The target was subunit IIB of a PTS galactitol transporter from Chloroflexota, or possibly one domain of it.

Target sequence: MYKVKIIVVCGSGVAMAMHAAFKLREALEKEKLYVHIDGTGNNELASRIGSYDMVVSNAQVTVKTDKPVFSAIPLITGVGEKELLAQIVAKVKEIQEAKNGAK

Starting binder: SRYRREFDRLRRSVERRLEEYRRRIEASGGKISDEDAGKLYAFAFDQLNDAEDRVDELEEDPEGLEEAEEFIEDMRSMFRNFFDFLIERIEN

In silico complex, binder last:
């Protein structure tokens, strides 16, 4: 089973962004979707993003990419949190199925 | 089983390390820097990522897979409890 790789981009609020990432991991595990999640600074994202399938960020992502990018802000504020989590879960399943199906 | 003993040892190692950090925070006036808190989250993610890699290794071993999934849930629960303690103590 392909493990989807998620990179979390941390701005000035590293602990809060990673707390939001932890909540995301919880939601994915409830769906039995096991993922790799790593963290990086915004200035390092350009060099690292090629190794990942998806970006979740508490800061503005300025790197050009065709990979999915989600804001961590709804996870932090709670506003729109359930809708965001549903979108991320659906995208993880889509990527995983595409990678497993290509084999 | 062999997998249960391995997972029990890993869980105890994490528990001890989290207790060490709890004591450090208490000794520092009950607060932790954003940077140090970030390192604790990174540690949790490393541990959970390692556990999830074990799920891949056990894909064709249903008993081992079940135990690995239980281990991941135990670890997540333990980290969640610790981070509930931590989040209110982070300096801005």
């Amino acid at each position: 089973m392909y493990k989807v790789k998620i990179i979390v981009v941390c701005g000035s609020g590293v602990a809060m962004a990673m707390h939001a990432a932890f909540k995301l991991r919880e939601a994915l595990e409830k769906e039995k979707l096991y993922v790799h999640i790593d963290g990086t600074g915004n200035n390092e994202l350009a060099s690292r993003i090629g190794s990942y399938d998806m970006v979740v960020s508490n800061a503005q992502v300025t790197v050009k990419t065709d990979k999915p990018v989600f804001s961590a802000i709804p996870l932090i504020t709670g506003v729109g949190e359930k809708e965001l989590l549903a979108q991320i879960v659906a995208k993880v399943k889509e990527i995983q199925e595409a990678k497993n199906g290509a084999k | 089983s062999r997998y249960r003993r391995e997972f029990d040892r890993l869980r105890r190692s994490v528990e001890r390390r989290l207790e060490e950090y709890r004591r450090r925070i208490e000794a520092s006036g009950g607060k932790i820097s954003d940077e140090d808190a970030g390192k604790l989250y990174a540690f949790a993610f490393d541990q959970l990522n390692d556990a999830e890699d074990r799920v891949d290794e056990l894909e064709e071993d249903p008993e081992g897979l079940e135990e690995a999934e239980e281990f991941i849930e135990d670890m997540r629960s333990m980290f969640r409890n610790f981070f509930d303690f931590l989040i209110e103590r982070i300096e801005n």

The site ran along a target helix, from Val14 past Phe22 to Glu29, and took in Tyr34, the strand from His36 to Asp38, and Lys3. The binder met it with its second and third helices, placing aromatic rings around target Met18 and Phe22 and polar groups near the strand and the charged residues. All structures and binding effects described here were inferred by computation, not observed.

The first candidate carried D34V, and it ranked far lower than the start. Binder Asp34, on the second helix, had rested against target Val14 and hydrogen-bonded to the backbone of Val14 and Ala15. Valine made no lasting contact. Aspartate is well suited to capping the exposed amides at the beginning of a helix, and losing such a cap probably explained the drop.

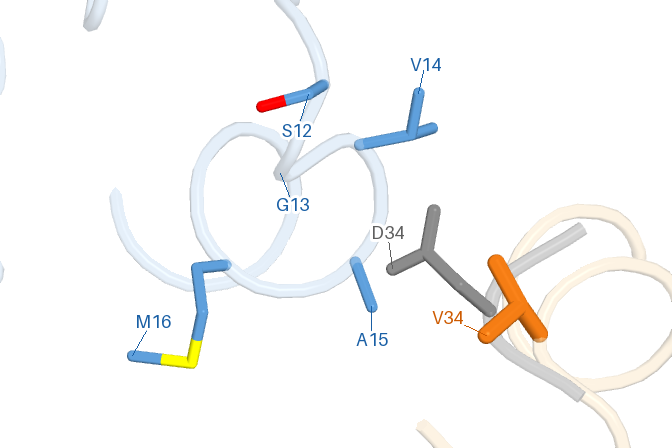
D34V near target Val14 and Ala15, with the old side chain gray, the new one orange and target residues blue. Here and below, any dashes link polar atoms that lie close in one sampled model; the description keeps to bonds found in a majority of the models.

D34E, R80E and I90A together were strongly disfavored by the calculation, which found no reliable placement for the binder. Binder Arg80 had touched target Phe22 and formed a salt bridge with Glu26, so glutamate may have turned attraction into repulsion. Lengthening binder Asp34 could also have upset its hydrogen bonds, whereas Ile90 had only grazed target Ala15.

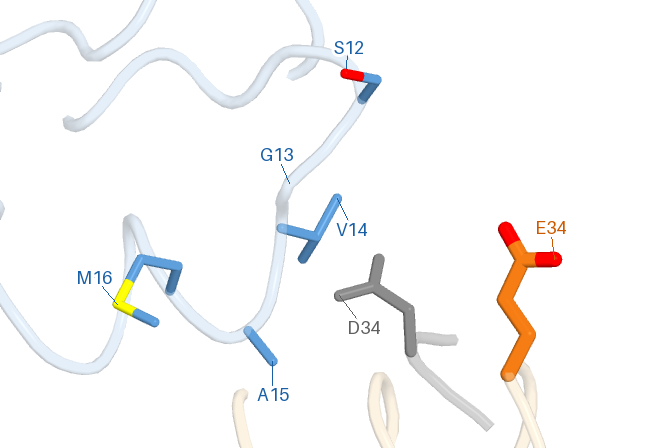
D34E laid onto the earlier pose, beside target Val14 and Ala15.

With M78L, N81E and I87D, all on the third helix, the design ranked lower than the start. Binder positions 78 and 81 stayed out of contact. Ile87 had lain against target Met16 and His19, while aspartate only brushed His19. A charge may have suited that partly nonpolar spot poorly, although its effect was not isolated.

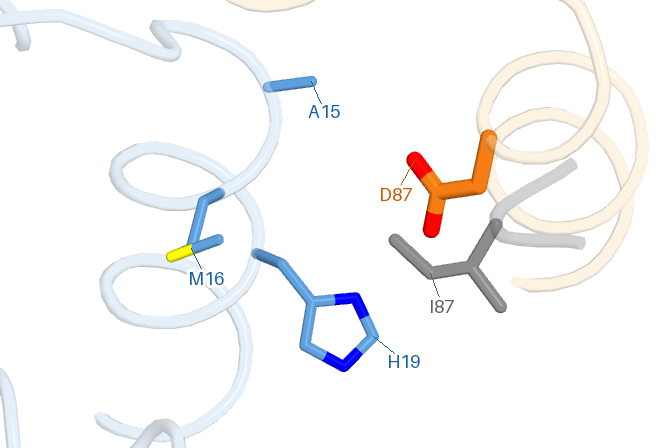
I87D with target Ala15, Met16 and His19.

The single mutation E73R ranked higher, giving a new best design so far. On the third helix, Glu73 had made no stable contact, whereas Arg73 hydrogen-bonded through its backbone to target Glu29. Binder Glu69 also gained a hydrogen bond to target Tyr34. Swapping a negative charge for a positive one plausibly suited this acidic stretch of the target, even without a new salt bridge.

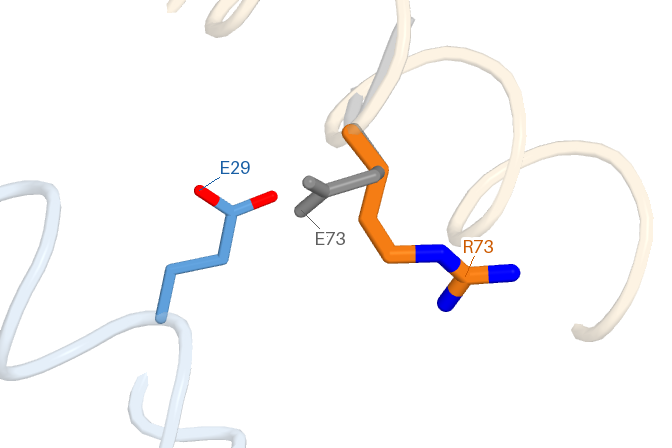
E73R beside target Glu29.

Adding D56Q and E69M was computed to be highly unfavorable. Binder Asp56 had formed a salt bridge with target Lys3, and binder Glu69 had paired with target Lys32 while hydrogen-bonding to Tyr34. The glutamine merely skimmed Tyr34, and the methionine found no partner. Removing the acids that faced these lysines was a likely cause.

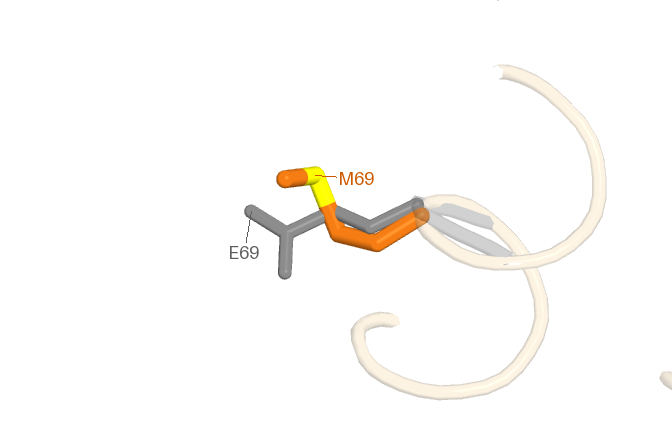
E69M with the old binder laid onto the new pose and no target residue close enough to draw.

A candidate combining A27E, S28A, R76M and D84E ranked far below the best design so far, and its position on the target was uncertain. Of the replaced residues, only Arg76 had engaged the target, covering Phe22 and forming salt bridges with Glu26 and Glu29. That made R76M the natural suspect, though the others could have acted indirectly.

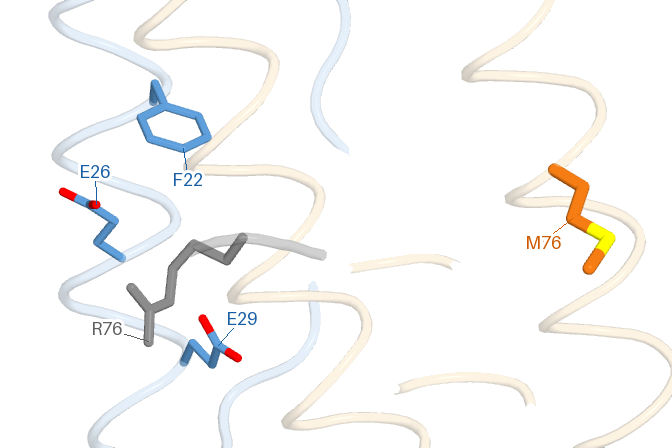
R76M laid onto the earlier pose, near target Phe22, Glu26 and Glu29.

Next came D34S, Y41H, E52D and R80S, which the calculation strongly disfavored and could not dock with confidence. Binder Tyr41 had sat against target Ala15, Met18 and His19, hydrogen-bonding to the histidine, and binder Glu52 had paired with target Arg25. With Asp34 and Arg80 also replaced, smaller side chains may have fallen short of their partners across the interface.

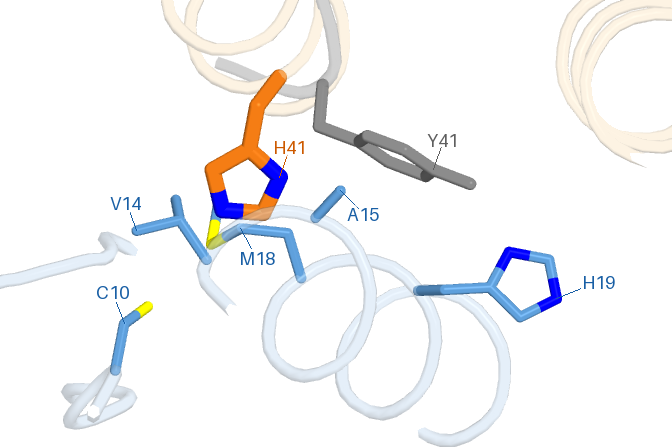
Y41H laid onto the earlier pose, near target Ala15, Met18 and His19.

E52S, I87A and I90L were favored as a group and carried forward. Binder Ser52 replaced the salt bridge to target Arg25 with a hydrogen bond and kept the links to Lys3, Tyr34 and the Val35 backbone. Neither Ala87 nor Leu90 held a contact. The second helix gained packing against target Val14, Met18 and Asp38, while binder Asp34 lost its contacts. The binder may have settled differently, but no single mutation could be credited.

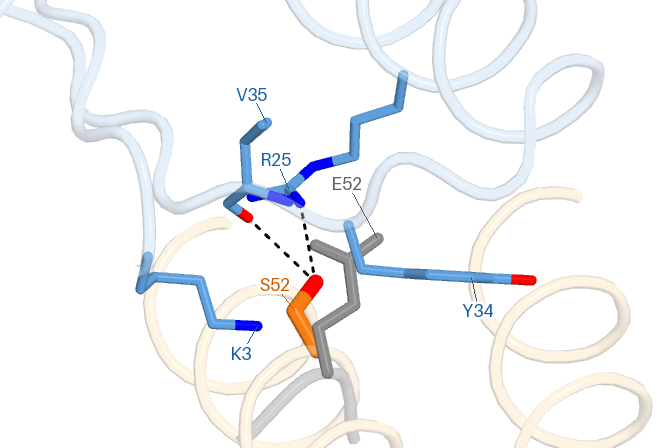
E52S among target Lys3, Arg25, Tyr34 and Val35.

On that background, E20L, S52F and R76M ranked lower. Binder Phe52 lay against target Arg25, Tyr34 and Val35 but lacked serine's hydrogen bonds to Arg25 and Val35. Binder Met76 reached target Phe22 but gave up the salt bridge to Glu29, and position 20 stayed off the interface. Nonpolar contact apparently did not repay the lost polar bonds.

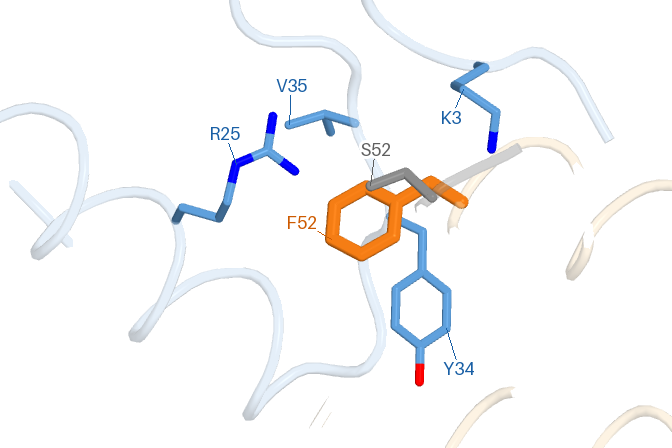
S52F among target Lys3, Arg25, Tyr34 and Val35.

The pair M78L and N81V was computed to be favorable and joined the best design so far. Neither position touched the target before or after, so direct contacts did not explain the gain. Elsewhere, binder Asp34 recovered its hydrogen bond to target Val14, and the second helix's recently gained packing disappeared. An effect within the binder's own fold was possible.

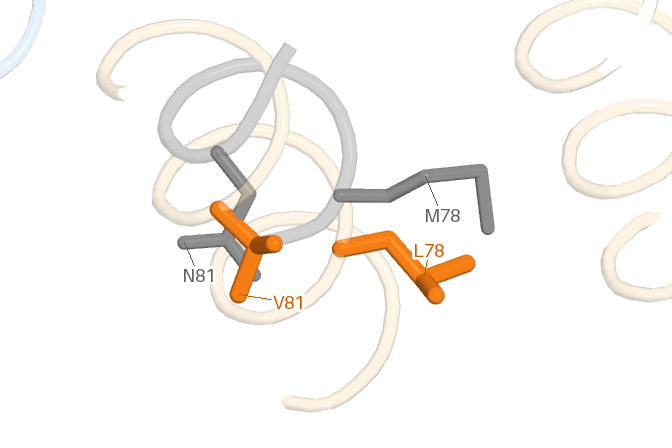
M78L and N81V, with no target residue close enough to draw.

R17L, A44G, L65H and R76Y ranked higher together, and all were kept. Only position 76 met the target. Its arginine had formed a salt bridge with Glu29, whereas tyrosine spread across Phe22, Arg25, Glu26 and Glu29 and hydrogen-bonded to Arg25, as binder Ser52 ceased to. A ring with a polar tip seemed a good match for this mixed surface, although the other mutations may have contributed.

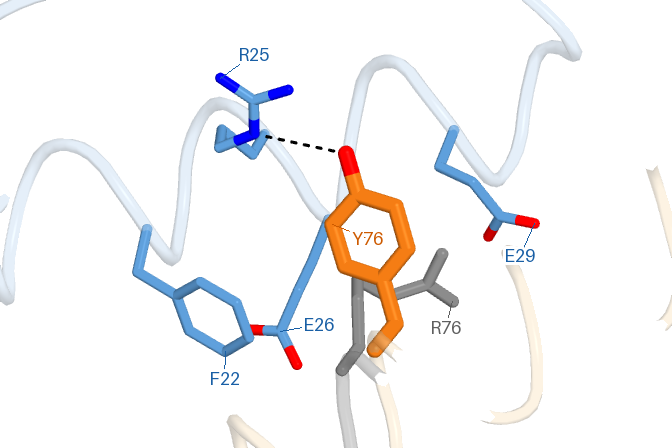
R76Y with target Phe22, Arg25, Glu26 and Glu29.

Introducing I72T and F79W on the third helix sent the design far lower in the ranking. Threonine lost isoleucine's contact with target Tyr34, and tryptophan scarcely reached target Phe22, where phenylalanine had rested. These hydrophobic contacts probably depended on shape, since even the larger ring gave less contact.

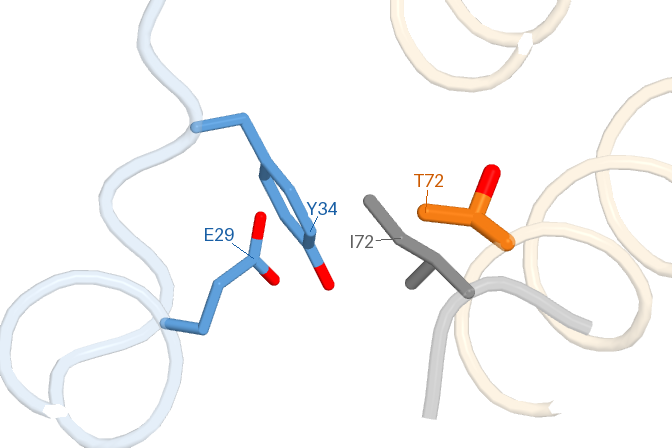
I72T near target Glu29 and Tyr34.

D56N alone ranked about level with the best design so far and was not adopted. The salt bridge from binder Asp56 to target Lys3 gave way to faint contact with Met1 and Lys3. That bridge therefore seemed dispensable here, perhaps because binder Asp53 also paired with the same lysine.

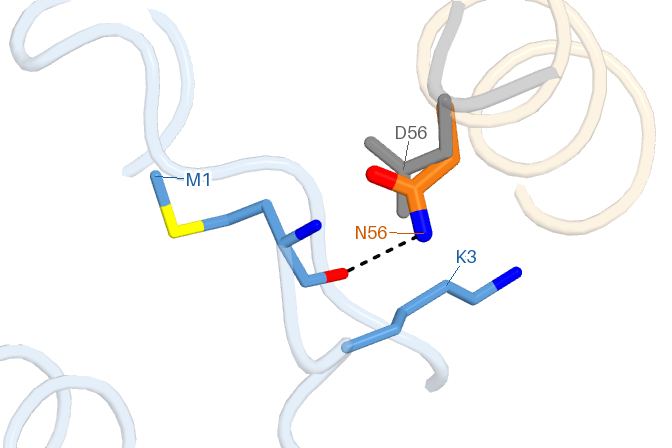
D56N beside target Met1 and Lys3.

The combination of E69Q, R73H, Y76W and R80H was heavily disfavored. Binder Gln69 lost the salt bridge to target Lys32 and the hydrogen bond to Tyr34, while His80 stayed on target Phe22 without pairing with Glu26. Trp76 kept much of tyrosine's packing but no longer engaged target Arg25, and position 73 had little contact to lose. The combined loss of polar bonds along the third helix probably mattered.

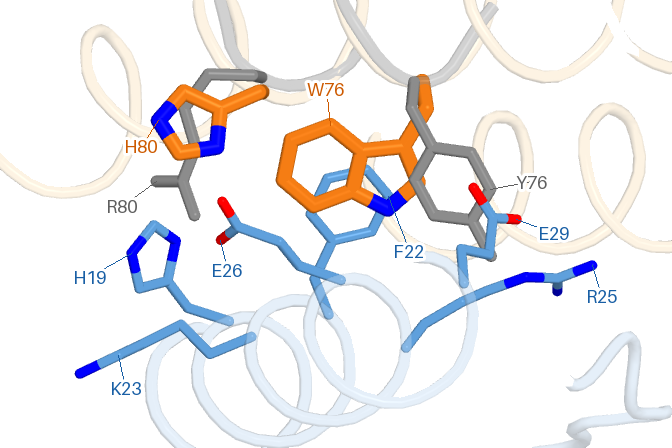
Y76W and R80H near target Phe22, Arg25, Glu26 and Glu29.

A candidate with D53T, V55P and E69F ranked far lower. Binder Asp53 had bonded to target Lys3 and His36, and Val55 had touched target Tyr34, but neither replacement kept a contact. Phe69 still lay against Tyr34, without glutamate's polar bonds. Proline, which lacks a backbone amide hydrogen, may also have distorted the second helix.

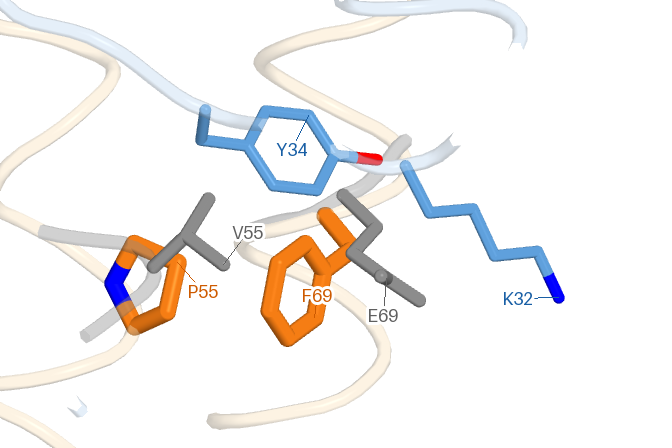
E69F and V55P near target Lys32 and Tyr34.

A87I, which restored the starting residue, was computed to be very unfavorable. Binder Ala87 had by now come to touch target His19, and isoleucine added Met16. Farther along the interface, however, binder Ser52 lost its hold on target Tyr34 and Val35, and Asp53 its hydrogen bond to target His36. Extra bulk at one end may have shifted the other end out of place.

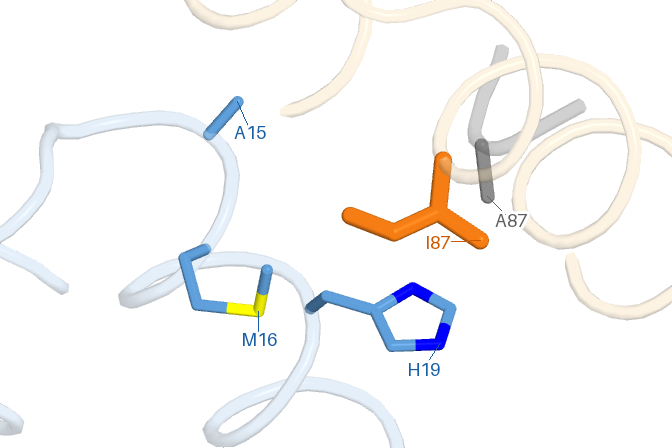
A87I with target Ala15, Met16 and His19.

G38K, N49I, E69M and R80Q were strongly disfavored, leaving no dependable model of the complex. Binder Asn49 had hydrogen-bonded to target Arg25, Asp38 and the Ile37 backbone, which an isoleucine side chain cannot do. The charges of Glu69 and Arg80 were also gone, and Lys38 added bulk near target Val14. Any of these could have contributed.

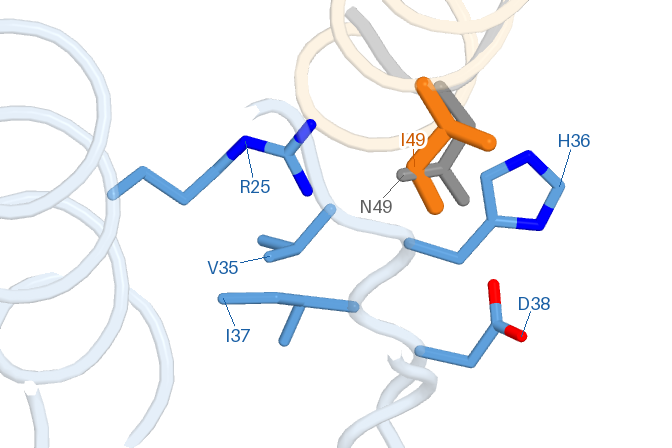
N49I laid onto the earlier pose, near target Arg25, His36, Ile37 and Asp38.

The best design overall carried R17L, A44G, E52S, L65H, E73R, R76Y, M78L, N81V, I87A and I90L. It ranked far higher than the start, and its interface was predicted with confidence.

Final binder: SRYRREFDRLRRSVERLLEEYRRRIEASGGKISDEDAGKLYAFGFDQLNDASDRVDELEEDPEGHEEAEEFIRDMYSLFRVFFDFLAERLEN

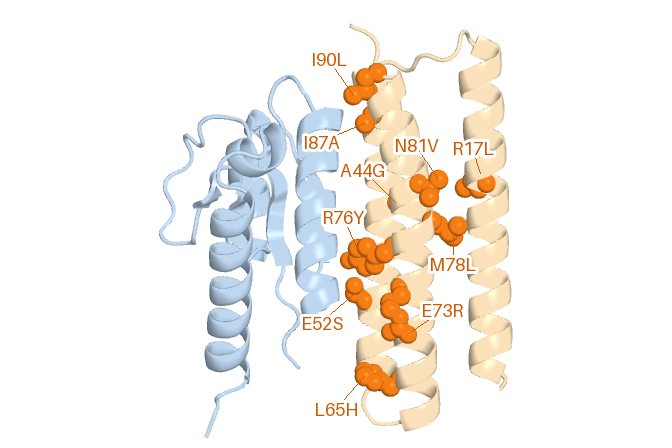
The final complex, with the target pale blue, the binder pale orange and side chains that differ from the start as orange spheres.

Overall, the predictions favored a hydrophobic center bordered by well-matched polar groups. Binder Phe45, Leu48, Phe79 and Phe83 surrounded target Phe22, Tyr41 covered target Met18 and His19, and Val55 and Ile72 met target Tyr34, though none was tested alone. Around them, the preferred binder had Asp34 at the start of the target helix, hydrogen-bonding Asn49 and Ser52 along the target backbone, and Tyr76 against target Arg25. Its Asp53, Glu69 and Arg80 complemented target Lys3, Lys32 and Glu26, respectively.

Single mutations gave the clearest guidance on the binder: the calculation preferred aspartate to valine at 34, arginine to glutamate at 73 and alanine to isoleucine at 87, and was indifferent to neutralizing Asp56. The grouped mutations suggested, less firmly, avoiding acids opposite the target's glutamates, proline in the second helix, tryptophan at 76 or 79, and nonpolar replacements for the side chains that supplied hydrogen bonds and salt bridges.